# Design review of a minibinder against a DUF4164 family protein

The target was a DUF4164 family protein from a Rhodospirillaceae bacterium.

Target sequence: MSRLVEARERLEAAVDRLDQVLTHRLESAGNDPEKDELAVELEAARAECEHLRSESRQIAARLGTTIKRLEDILATDK

Starting binder sequence: PNLSEGIDQVEVLLKRVLKSKKSPKTAEYVEDLEEEVKDIYKEYSELAKRAESIEKKIEKAEKKKKKKKKKKKK

All structures and changes in binding were computed, and none was confirmed by measurement.

1. The L47F+E52D mutant was predicted to bind less well than the starting design, which stayed the template for further mutations. On the binder's second helix, Phe47 kept leucine's contacts with target Leu11, Leu52, Glu55 and Ile59 and also reached Ala7 and Arg8. Binder Asp52 preserved the salt bridge to target Arg10. The ring may have crowded an already filled site, though neither mutation was tested alone.

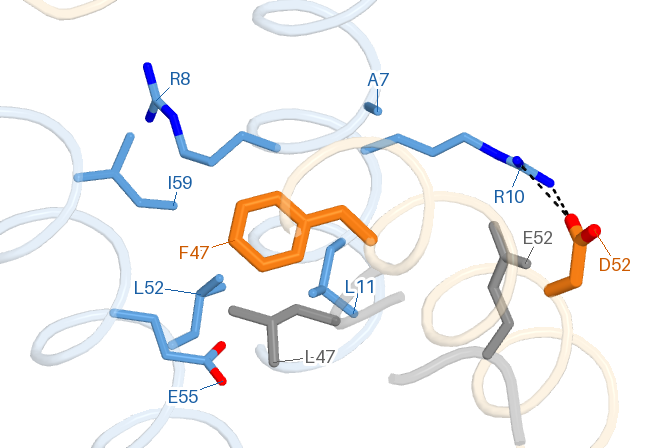
L47F+E52D near target Arg10, Leu11, Leu52 and Ile59, with old side chains gray, new ones orange and target residues blue. In every panel, a dashed line is a polar contact in that particular model; the text goes by what most predictions agree on, which may be fewer bonds.

2. G6A+L13A seemed to diminish predicted affinity. On the binder's first helix, position 6 only grazed the target as glycine or alanine. Leu13 had rested against target Leu70 and Glu71, whereas Ala13 reached only Leu70. Lost nonpolar surface was a plausible cause, although G6A could have contributed.

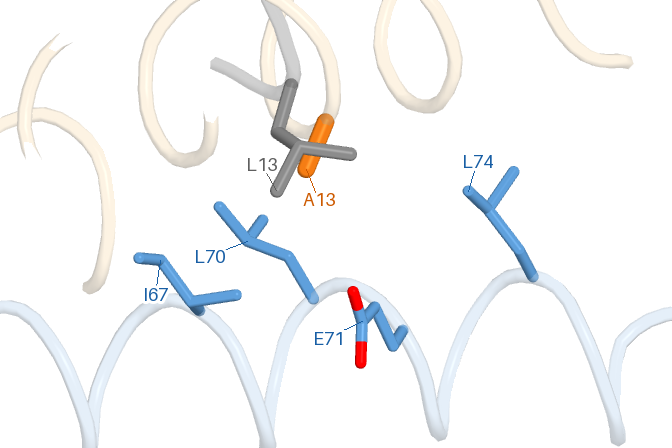
L13A beside target Ile67, Leu70, Glu71 and Leu74.

3. As a result of E11M+K65L, computed affinity decreased. Binder position 11 shifted from target Ser2 to Met1. Far along the second helix, Leu65 kept target Leu38 and gained Arg25, but gave up lysine's salt bridge to Asp36. Both mutations removed a charge near polar target residues, and either could have been costly.

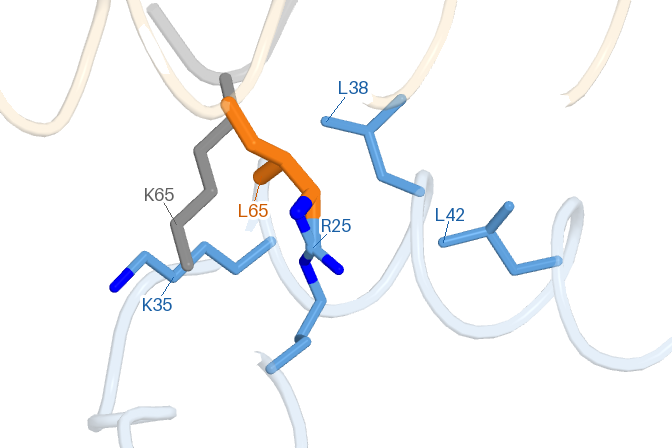
K65L near target Arg25, Lys35 and Leu38, with the old binder overlaid on the new pose.

4. Against the template, I54T came out better in the prediction, and this mutant became the new template. On the second helix, Ile54 had touched target Leu18, Ala45 and Glu48; the smaller, more polar threonine kept Leu18 and Ala45. Binder Arg50 gained a salt bridge to target Glu48, and binder Ile58 reached target Val21. Withdrawing a hydrophobic group may have freed the glutamate to pair with arginine.

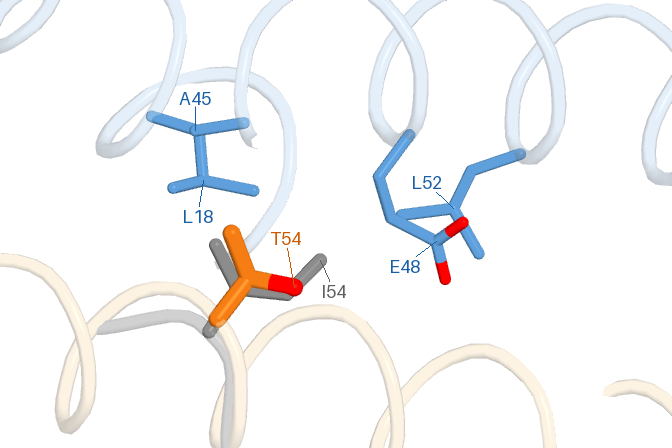
I54T among target Leu18, Ala45, Glu48 and Leu52.

5. Next came I7L+D8E, which made little difference to predicted binding and was not kept. On the first helix, Leu7 met target Leu4, Arg8 and Leu63 as isoleucine had, and either acid at binder position 8 just brushed target Val5. Both mutations conserved the local chemistry.

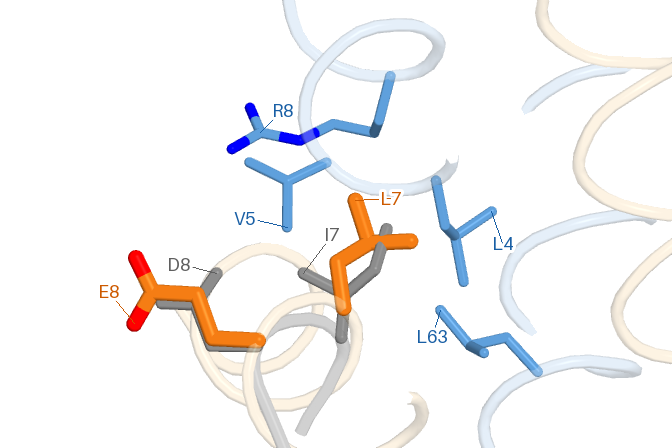
I7L+D8E beside target Leu4, Val5, Arg8 and Leu63.

6. E43R+A51V appeared to weaken modelled affinity. Binder Glu43, on the second helix, had formed a salt bridge with target Arg62; arginine put a like charge there instead. Binder Val51 added target Leu18 and Leu52 to alanine's contact with Ala14. Repulsion was the likelier cause, even though binder Asp39 took over the bridge, but crowding by valine could not be excluded.

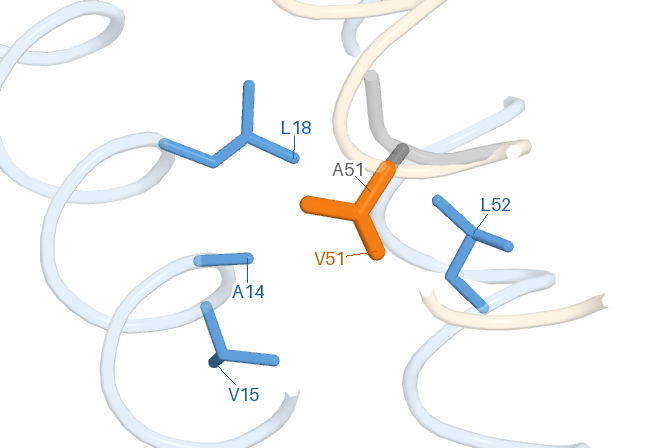
A51V among target Ala14, Val15, Leu18 and Leu52.

7. With I40L, predicted affinity held, and the template was unchanged. Either side chain lay against target Ile59, Arg62 and Leu63, suggesting that this second-helix position tolerated different branching at the same hydrophobic bulk.

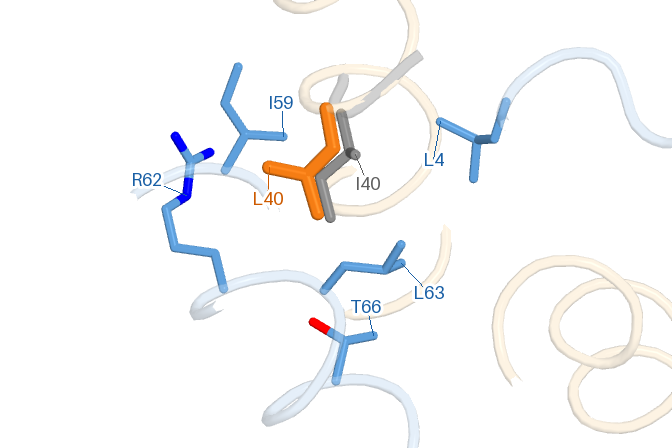
I40L facing target Ile59, Arg62 and Leu63.

8. Compared with the template, E55A was computed to be worse. Binder Glu55 had lain against target Arg17 and Leu18, forming a salt bridge with the arginine, while alanine retained only Leu18. Binder Glu59 picked up target Arg17, but apparently did not make up for the original pairing and the contacts lost farther along the second helix.

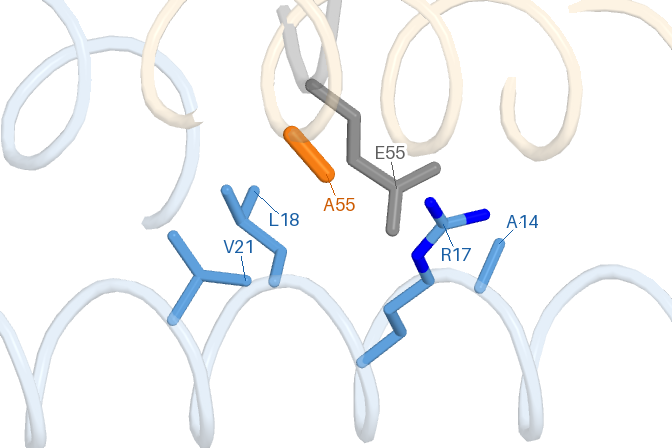
E55A near target Ala14, Arg17, Leu18 and Val21.

9. The D8E+Y41Q mutations hurt predicted binding. Binder position 8 stayed peripheral, skimming target Arg8 instead of Val5. On the second helix, Tyr41 had covered target Arg3, Leu4 and Ala7, and glutamine lost Ala7. Since D8E had been tolerated alongside I7L, suspicion fell on the missing aromatic ring.

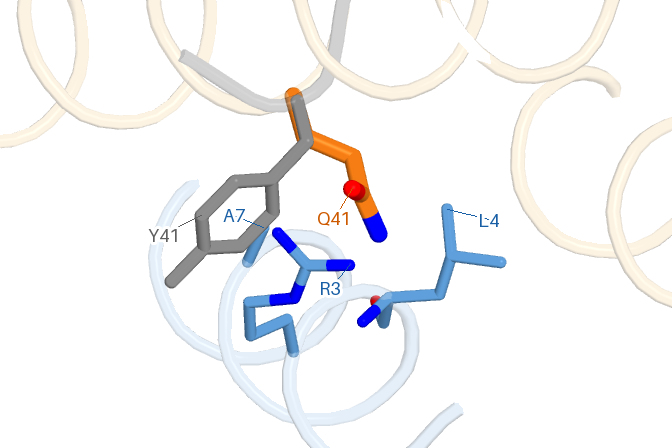
Y41Q against target Arg3, Leu4 and Ala7.

10. L13F+K49E seemed to leave computed affinity intact and was not adopted. Binder Phe13 added target Ile67 and Leu74 to leucine's contacts, but binder Arg16 and Val17 lost target Leu74 and Leu70, respectively. The ring may simply have redistributed the packing. Binder position 49 hardly reached target Arg10 with either charge.

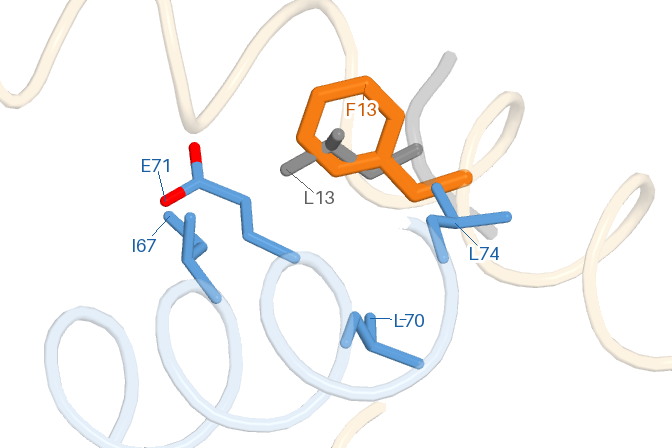
L13F beside target Ile67, Leu70, Glu71 and Leu74.

11. As a result of R50L+K65R, predicted affinity fell sharply. Binder Arg50 had formed salt bridges with target Glu48 and Glu55 and touched Leu52. In this template, binder Lys65 had paired with target Asp32 and hydrogen-bonded to the backbone of Glu34. The mutant could not be placed reliably on the target, so its contacts were unknown. Removing the charge at position 50 looked more disruptive than exchanging basic residues at 65, but that remained an inference.

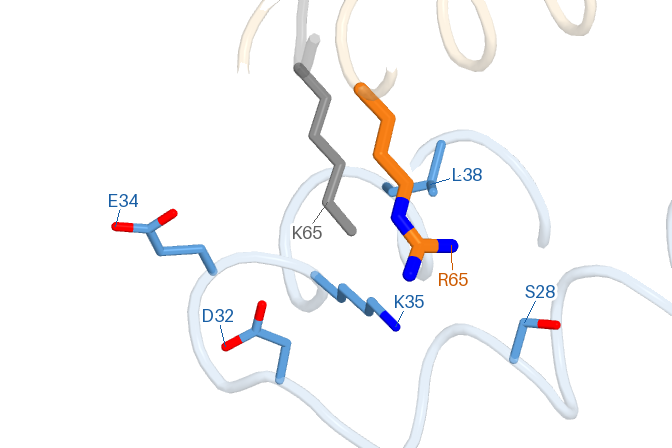
K65R near target Asp32, Glu34 and Leu38.

12. Set against the template, K22D was predicted to be worse. This binder loop position had no persistent contact with the target as lysine or aspartate. Some distant packing shifted, but the contacts did not explain the result.

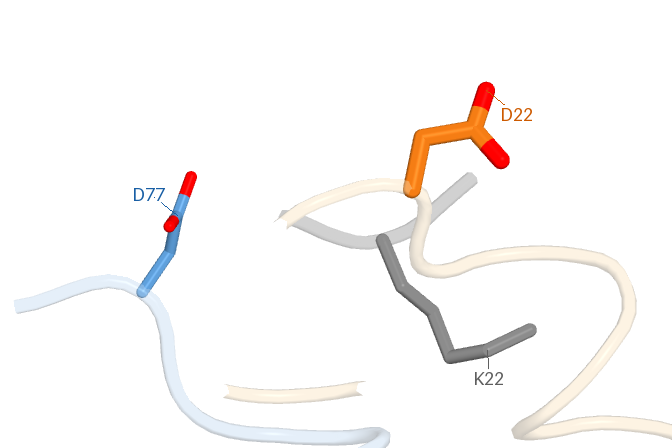
K22D shown with target Asp77.

13. The L33Y mutation hurt modelled binding badly. On the second helix, Leu33 had sat against target Arg69 and Leu70, and tyrosine extended to Thr66 and Ile73 as well. Meanwhile binder Val17 lost target Leu70, and binder Tyr29 lost target Arg69. The larger, hydroxyl-bearing ring probably disturbed its neighbors' fit.

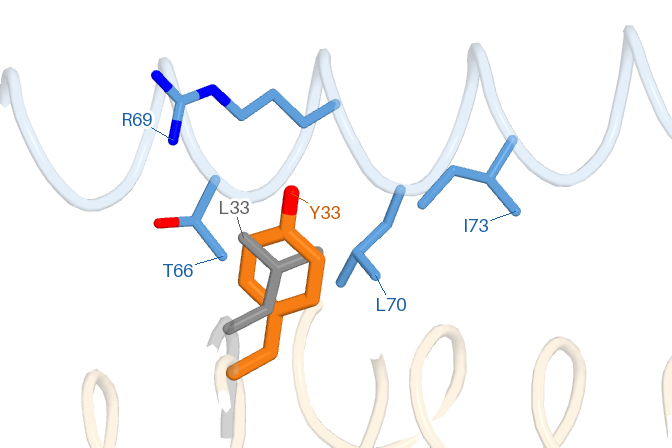
L33Y among target Thr66, Arg69, Leu70 and Ile73.

14. L3F+V17D appeared to reduce predicted affinity. Early in the first helix, position 3 moved from target Ala60 to Arg8 and Leu63. Binder Val17 had nestled against target Leu70, Ile73 and Leu74, whereas aspartate made no lasting contact. A charge would suit that hydrophobic patch poorly, although its effect was not separated from that of L3F.

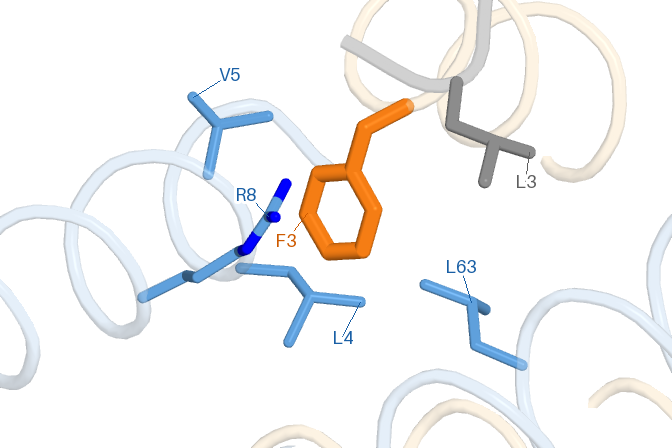
L3F near target Leu4, Arg8 and Leu63, with the old binder overlaid on the new pose.

15. Relative to the template, D8V was computed to be about equivalent and was set aside. Valine, like aspartate, only brushed target Val5, consistent with binder position 8 lying at the edge of the interface.

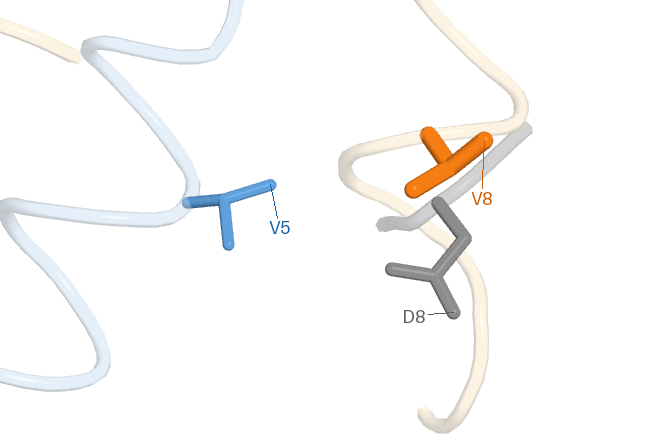
D8V beside target Val5.

16. With E52W, expected affinity held, and the template stood. Tryptophan gave up the salt bridge from binder Glu52 to target Arg10 and made only glancing contact with target Ala14. That bridge was apparently dispensable, or was offset by new packing from binder Lys57 and Ile58.

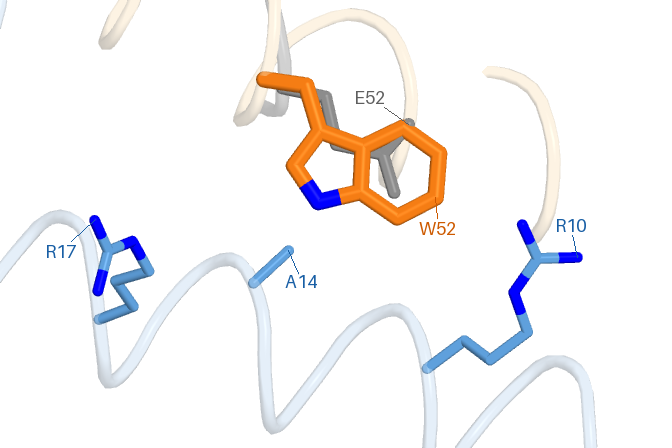
E52W near target Arg10, Ala14 and Arg17.

17. The Y44L+K71F mutations helped predicted binding greatly and were carried forward. Midway along the second helix, Tyr44 had touched target Leu4, Ala7, Arg8, Leu11 and Ile59; leucine kept only Ala7 and Ile59. Binder Pro1, Leu3 and Ser4 gained contacts with target Gly64, Ile59 and Arg8, respectively, while binder Ile40 and Glu43 lost target Ile59. The smaller side chain may have let the first helix settle closer. Binder position 71 had no stable target contact before or after, which pointed toward Y44L without isolating it.

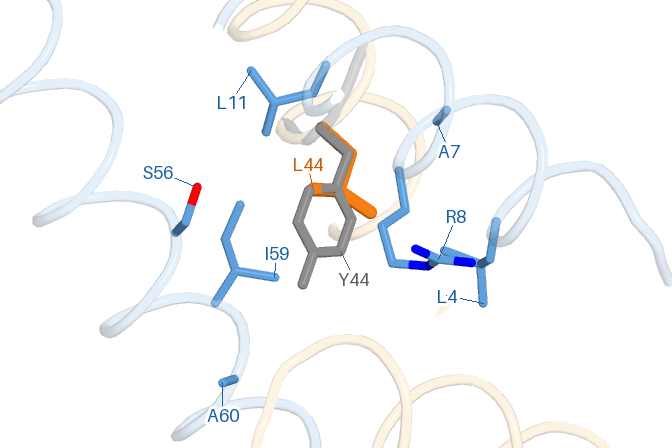
Y44L among target Leu4, Ala7, Arg8, Leu11 and Ile59.

The best design carried Y44L+I54T+K71F and was predicted to bind far better than the starting design, with a confidently modelled interface.

Final binder sequence: PNLSEGIDQVEVLLKRVLKSKKSPKTAEYVEDLEEEVKDIYKELSELAKRAESTEKKIEKAEKKKKKKKKFKKK

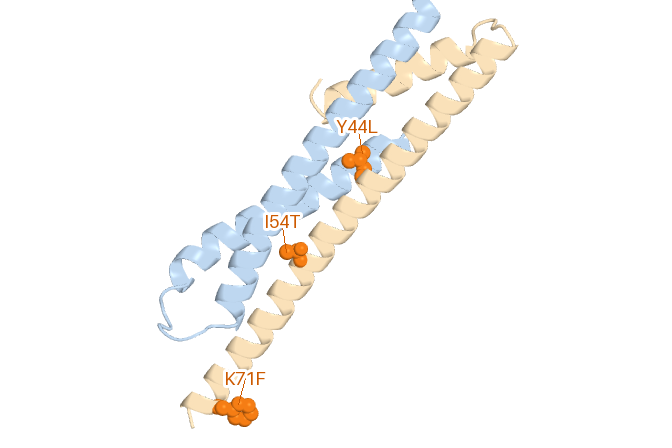
The final complex, with the target pale blue, the binder pale orange and the Y44L+I54T+K71F side chains as orange spheres.

The predictions favored a long hydrophobic face of moderately sized side chains. Binder Leu13, Val17 and Leu33 covered the patch around target Leu70, while binder Ile7, Ile40, Leu44 and Leu47 lined the surface around target Leu4, Leu11, Ile59 and Leu63. Leucine was tolerated at binder positions 7 and 40, and phenylalanine at 13. Threonine was preferred to isoleucine at 54, and paired mutations suggested tyrosine at 41 and leucine at 44.

They also favored complementary charges along that face: binder Glu55 opposite target Arg17 and, on evidence from paired mutations, binder Glu43 opposite target Arg62, binder Arg50 opposite target Glu48 and Glu55, and binder Lys65 near target Asp32 or Asp36. Binder positions 8, 49 and 52 appeared permissive. The clearest things to avoid in the binder were tyrosine at 33, alanine at 55 and, for unexplained reasons, aspartate at 22. Alanine at 13, aspartate at 17, arginine at 43, phenylalanine at 47 and leucine at 50 were also suspect. A side chain that reached more of the target did not reliably improve predicted binding; leaving room for its neighbors seemed to matter more.